Tuning a minibinder against an allene oxide cyclase barrel-like protein

The target is an allene oxide cyclase barrel-like domain-containing protein from Streptomyces, possibly just one domain of it: MRPTEIPSRLTAAGAAAIVLTVPIGASQAHAADTHKAECMTISFIEQLVTTETKDAAPVGPSVGDVVITEDAVLDDQRNRIGTNDIKGIIIKKDAETGELYSFSASEYTLDDGTIHVAGLVNLTQLAAGKEQKLPAYGTGGRYAGKVGELTWTLVSETESLNSIALCD

The starting design is an 87-residue minibinder: NDSDSDEAEAKLREFLRNLMRQIREENDADSLTDEDIDDFVDEFVFMLNRVRDRRRYFEQFLEVNGDLFDDVFGDDIDFLFDLLRRR

Computed backbone of the complex, before any changes:
Amino acid sequence: MRPTEIPSRLTAAGAAAIVLTVPIGASQAHAADTHKAECMTISFIEQLVTTETKDAAPVGPSVGDVVITEDAVLDDQRNRIGTNDIKGIIIKKDAETGELYSFSASEYTLDDGTIHVAGLVNLTQLAAGKEQKLPAYGTGGRYAGKVGELTWTLVSETESLNSIALCD
Amino acid sequence: NDSDSDEAEAKLREFLRNLMRQIREENDADSLTDEDIDDFVDEFVFMLNRVRDRRRYFEQFLEVNGDLFDDVFGDDIDFLFDLLRRR
């Protein structure tokens, strides 16, 4: 058995969600007092497989840079459960802080369905390990018709810990 | 009707295209091609046509990314989203 996102922050979040749903039982996941819509959350590791960068002048991250990336989506045992195809474009540099913002679009193709994510991210904060949130939309399979958000946290240059929460 | 929705989509595409061209010009970003700009615009606009409920899509986008979009693009894009949400 490998890490099930063992870090205490994930365990604490999972424990709270599990405690709220488990004592009520499986048949009442939809009957919990605190639930208005049926929601689901998936958590996974993304691991860089390929990346291509069209670097605009000047060298280094700058407005106009386009990055096209493929990540493997891994479960908590690091088995591949899908792919994320990503395009990012740096579209703004804050004149006062120097922080870079990018548009990021992701297409998740998972064993059980598809999810689309697209929105703005503070790339400077993401690179510093601060979590970023993007809107997420279920487009197929188990996820079809649901909306919610991606939470995206880099843990190394090649891996992130991500979760997608989607609701009816 | 479909022609009103097509016109609103066309206005959003033109606004986004012009915004991206302005960004390219102001930053001398020669490697950002017209194709890259069209892909960006497509990702923004195609989500409107890939989701079952465009109103719900806009509401979720604004809830999660609205403040950041205001910081990056200012109030102009909120106006365009409001127009598309009404349709």

Three binder helices lie against the target's strands. Helix 1 meets target Val63 and Ile91, helix 2 reaches from Lys54 across Phe103 to His116, and helix 3 covers Leu120, Pro135 and Val147. All structures and binding changes here are computed predictions, not measurements.

1. Binder loop residue Ser31 touches target Ala56 and makes a backbone hydrogen bond to Lys54. Is the S31N variant predicted to be the better binder? Prediction: No, comparable. Asn31 keeps Ala56 and bonds to the target's Asp55 backbone instead, apparently an even trade. The starting design remains the running best.

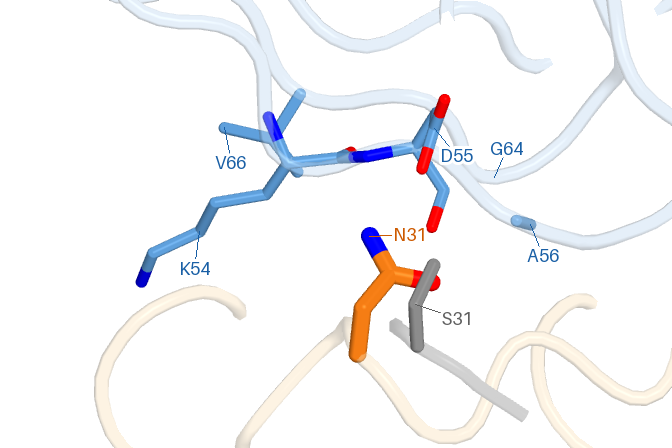
S31N near target Lys54, Asp55 and Ala56, with the old side chain gray, the new one orange and target residues blue. The close-ups each come from a single predicted structure, whose polar contacts are dashed; the text follows the consensus of the predictions, so the two can differ.

2. Ile23, in binder helix 1, rests against target Ile91. Will I23L let the binder engage more strongly? Prediction: No, about as strongly. Leu23 keeps the contact, suggesting that either hydrophobic shape fits. The mutation is not kept.

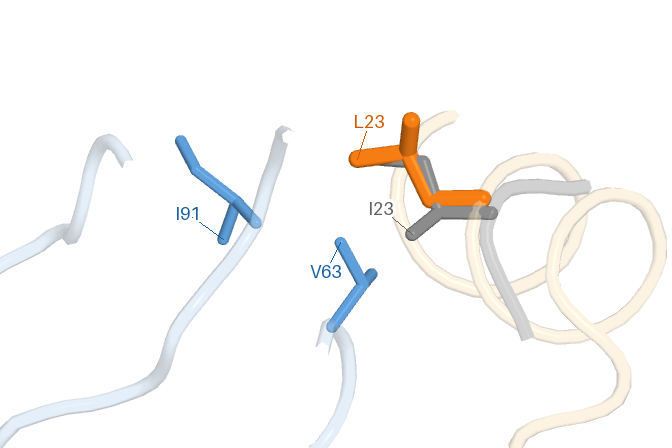
I23L beside target Val63 and Ile91.

3. Binder loop residue Leu32 only grazes target Gly64, Val66 and Ile89. How does binding shift, if at all, with L32D? Prediction: It shifts downward. Asp32 has no stable contact, and its charge probably suits this nonpolar patch poorly. New contacts elsewhere do not compensate, and Leu32 stays.

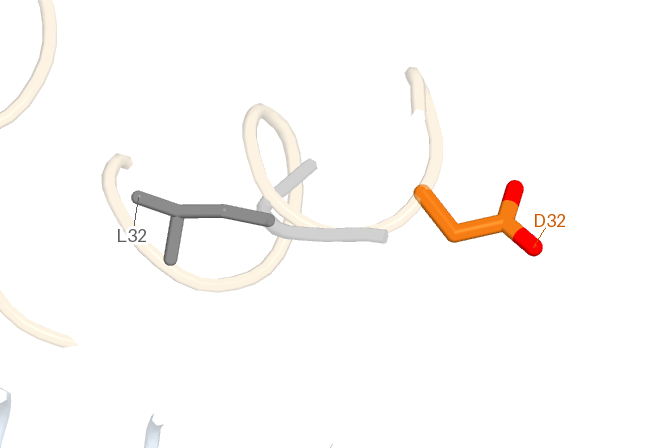
L32D, with the old binder laid onto the new pose and no target residue close enough to draw.

4. Binder loop residue Arg52 has no lasting target contact. Is R52S harmful or helpful to the complex? Prediction: Neither; roughly neutral. Ser52 also finds no partner, which may explain the indifference. Arg52 stays.

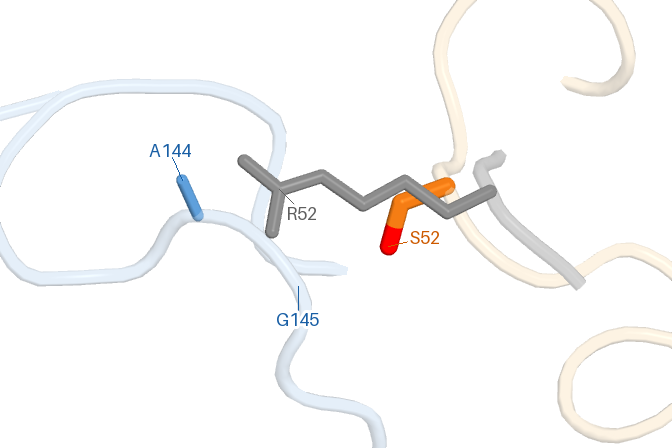
R52S near target Ala144 and Gly145.

5. Phe40, in binder helix 2, lies against target Phe103. Does F40Y strengthen or weaken the complex? Prediction: It does neither. Tyr40 meets target Val66 and Lys87 instead, seemingly exchanging one useful contact surface for another. Phe40 is retained.

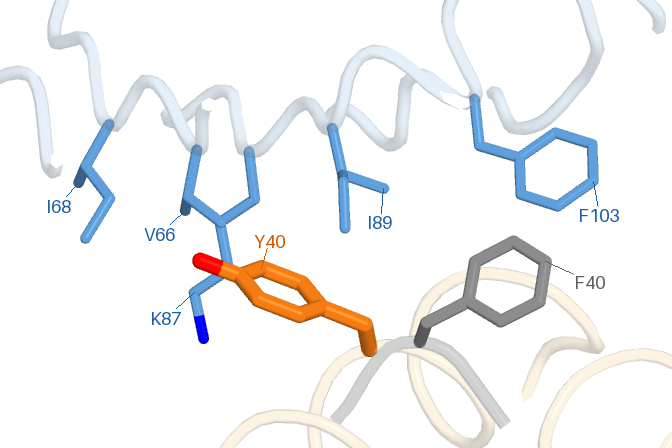
F40Y among target Val66, Lys87 and Phe103.

6. Leu68, in binder helix 3, touches target Tyr101, Leu120 and Val121. Is L68A predicted to give the better binder? Prediction: No, a comparable one. Ala68 reaches only Leu120, so the larger side chain probably contributes little. The running best is unchanged.

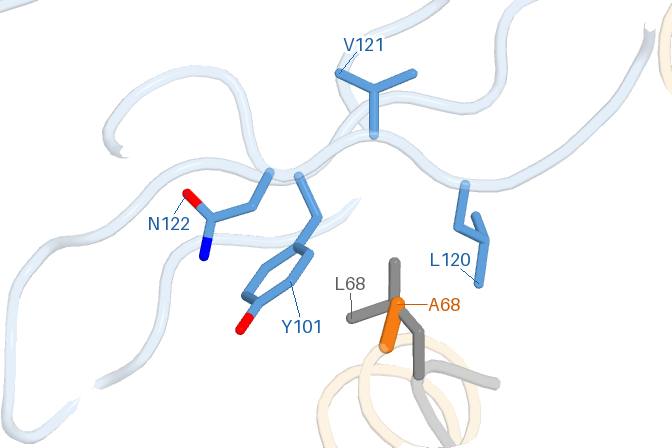
L68A beside target Tyr101, Leu120 and Val121.

7. Asn65, in binder helix 3, contacts target Gly119, Leu120 and Pro135 and hydrogen-bonds to the Leu120 and Lys133 backbones. Will N65Q make the binder engage more strongly? Prediction: No, about as strongly. Gln65 adds target Leu134, but its longer amide preserves the same bonds and likely does the same job. Asn65 stays.

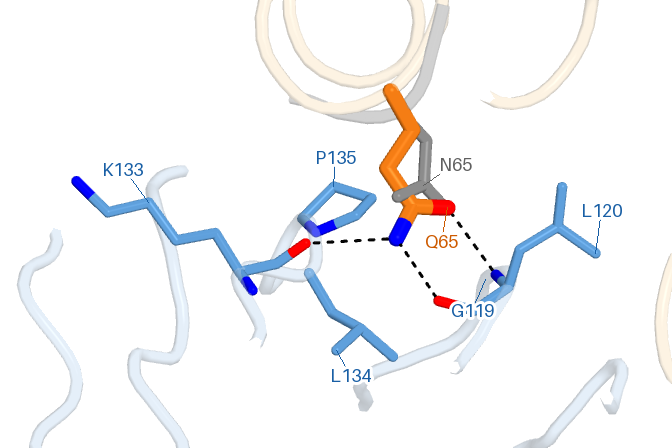
N65Q with target Gly119, Leu120, Lys133, Leu134 and Pro135.

8. Asp36, in binder helix 2, forms a salt bridge with target Lys54 and touches Val66. Does binding shift with D36E? Prediction: It doesn't shift. Glu36 keeps both partners, suggesting that either acid can reach the lysine. The mutation is set aside.

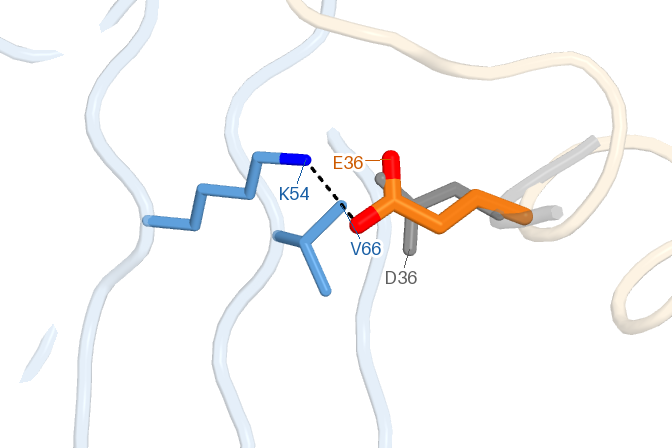
D36E beside target Lys54 and Val66.

9. Phe69, in binder helix 3, leans on target Leu120. Is F69M harmful or helpful? Prediction: Neither. Met69 covers the same leucine, so an aromatic ring seems unnecessary here. Phe69 remains.

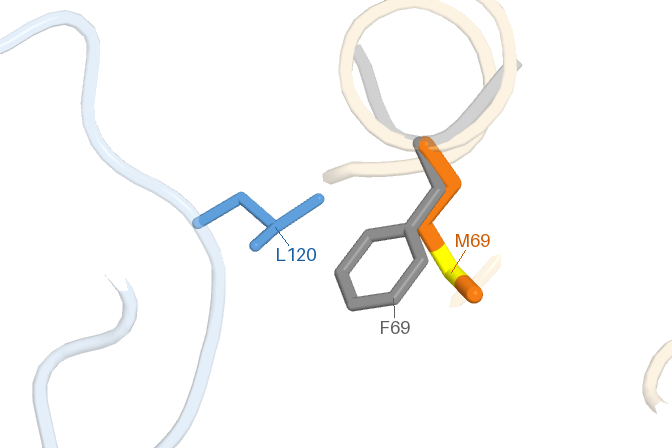
F69M next to target Leu120.

10. Val64, in binder helix 3, sits against target Lys133, Leu134 and Pro135. Does V64T strengthen or weaken the complex? Prediction: It strengthens it. Thr64 keeps those contacts and hydrogen-bonds to target Glu149. Adding a hydroxyl while keeping valine's branched shape plausibly explains the gain, although contacts elsewhere also change, including a new backbone bond from binder Arg52 to target Tyr137. V64T joins the running best.

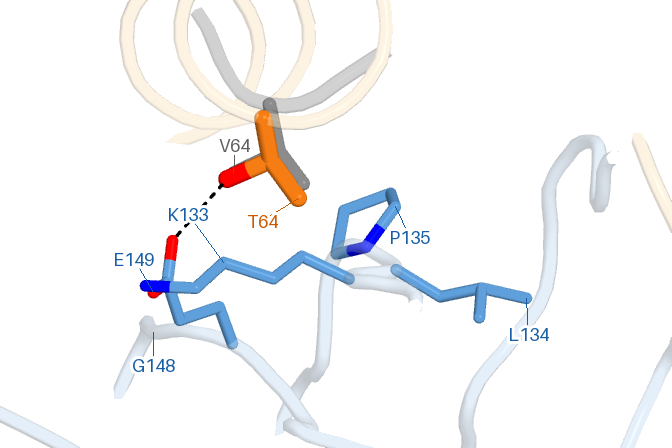
V64T with target Lys133, Leu134, Pro135 and Glu149.

11. Gln22, in binder helix 1, makes no consistent target contact. Is the Q22E variant predicted to be the better binder? Prediction: No, comparable. Glu22 also stays clear of the target, so its charge probably has little to act on. The mutation is dropped.

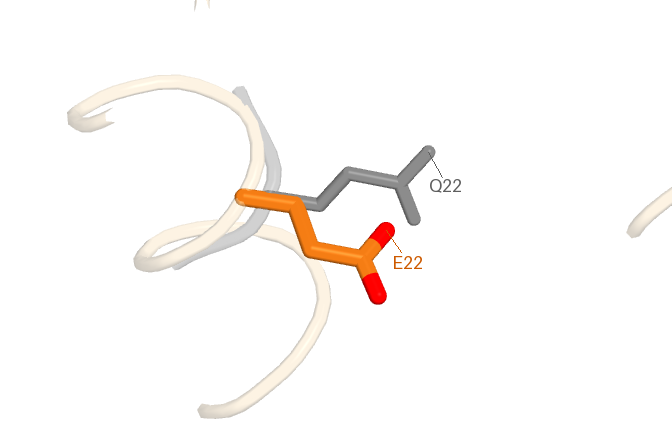
Q22E, with no target residue near enough to draw.

12. Gln60, in binder helix 3, touches target Val147 and Gly148. Will Q60V let the binder hold on more strongly? Prediction: No, about as strongly. Val60 adds target Pro135, while binder Thr64 loses that contact and its bond to Glu149. The changes may cancel, and Gln60 stays.

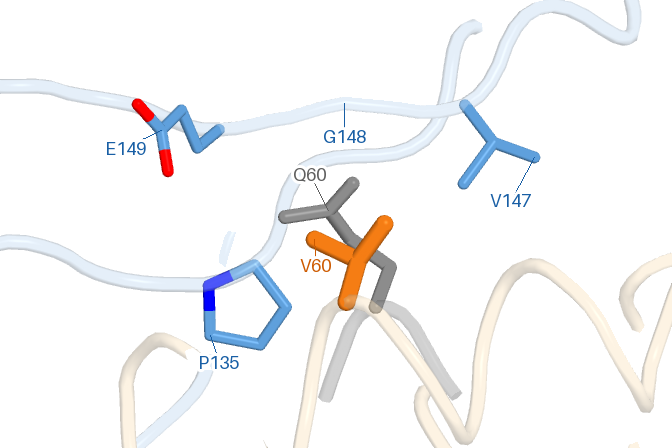
Q60V near target Pro135, Val147, Gly148 and Glu149.

13. Binder loop residue Ala29 just brushes target Val63 and Gly64. How, if at all, does A29L shift binding? Prediction: It doesn't shift. Leu29 settles against Gly64 as binder Leu32 leaves it, perhaps merely replacing its neighbor. Ala29 is retained.

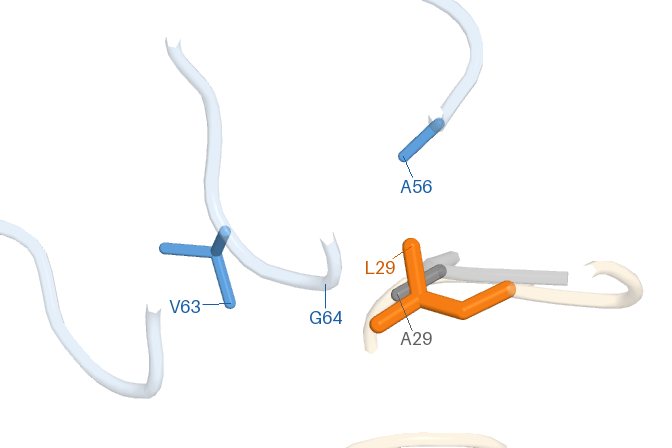
A29L near target Ala56, Val63 and Gly64.

14. Ile23, in binder helix 1, still contacts target Ile91. Is I23Q harmful or helpful to the complex? Prediction: Harmful. Gln23 touches target Lys92 instead, and contacts with target Val66 and Leu120 are lost elsewhere. Since leucine is tolerated, the likely problem is a polar amide replacing a hydrophobic partner for Ile91. Ile23 stays.

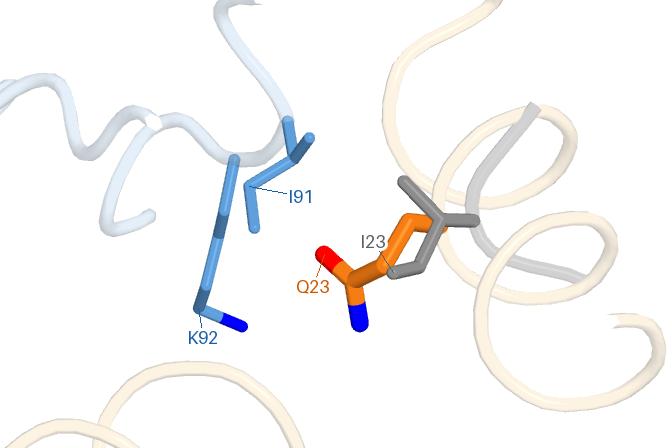
I23Q near target Ile91 and Lys92, with the old binder laid onto the new pose.

15. Asn27, in binder helix 1, rests on target Val63. Does N27E strengthen or weaken the complex? Prediction: It weakens it. Glu27 still touches Val63. Binder Arg52 loses its bond to target Tyr137, but that also happens in neutral steps, so the contacts do not explain the result. A charge beside valine may be costly. Asn27 stays.

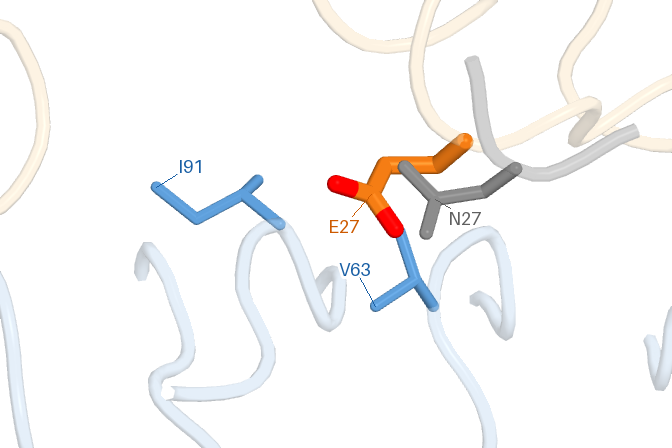
N27E beside target Val63 and Ile91.

16. In the running best, binder loop residue Ser31 touches only target Asp55. Is the S31Y variant predicted to be the better binder? Prediction: Yes, better. Tyr31 spreads over target Lys54, Asp55, Ala56, Gly64 and Asp65, hydrogen-bonding to Asp65 and making a backbone bond to Lys54. Its hydroxyl-tipped ring probably fills space that serine and asparagine cannot. The pose also shifts, bringing binder Met47 against target Val117 and Pro135, so the gain may not be wholly local. S31Y is kept.

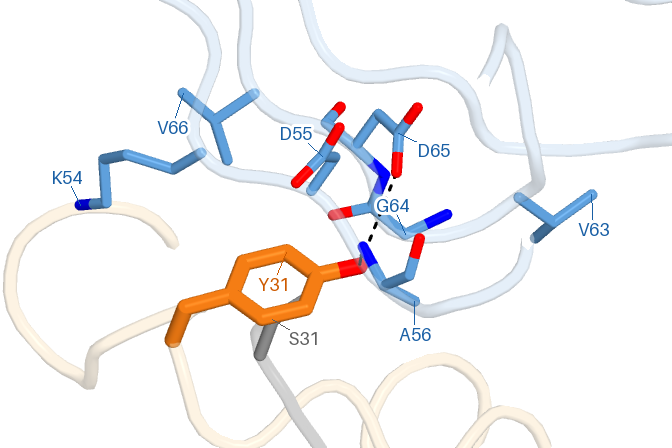
S31Y among target Lys54, Asp55, Ala56, Gly64 and Asp65.

The best design overall carries V64T and S31Y and is predicted to bind better than the start, with a confidently modelled interface: NDSDSDEAEAKLREFLRNLMRQIREENDADYLTDEDIDDFVDEFVFMLNRVRDRRRYFEQFLETNGDLFDDVFGDDIDFLFDLLRRR

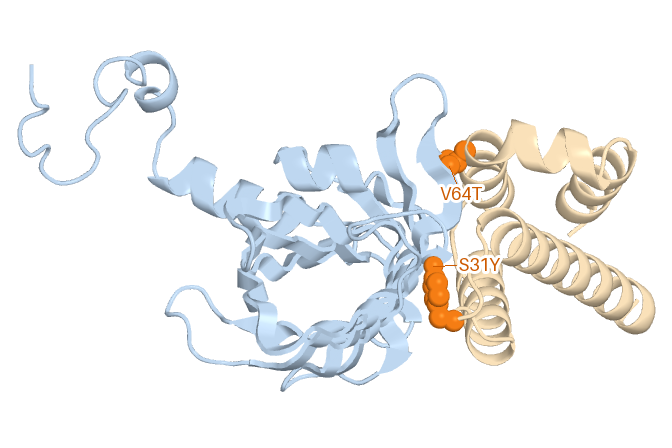
The final complex, with the target pale blue, the binder pale orange and the V64T and S31Y side chains as orange spheres.

The predictions favor a binder with a hydrophobic center and well-placed polar groups around it. In the final model, binder Met20, Ile23 and Leu32 cover the target's Ile89 and Ile91 patch, while Phe40 and Phe44 meet target Phe103. Binder Met47 spans target His116 and Pro135, and Phe61 contacts target Ile91 and Leu120. Among the binder's acids, Asp36 pairs with target Lys54 and Lys87, Asp39 also pairs with Lys87, and Glu43 bonds to His116. Many of these roles rest on the structure alone, untested by mutation.

The predicted gains come from side chains that both pack and hydrogen-bond: tyrosine at binder position 31 and threonine at 64. Their partners can depend on the pose. Thr64 ends up against target Lys92, Tyr101 and Leu120, without its earlier bond to Glu149.

The predictions favor keeping binder positions 23 and 32 hydrophobic and 27 uncharged, avoiding glutamine at 23 and acids at 27 and 32. Swaps that merely preserve or trade contacts bring no expected benefit.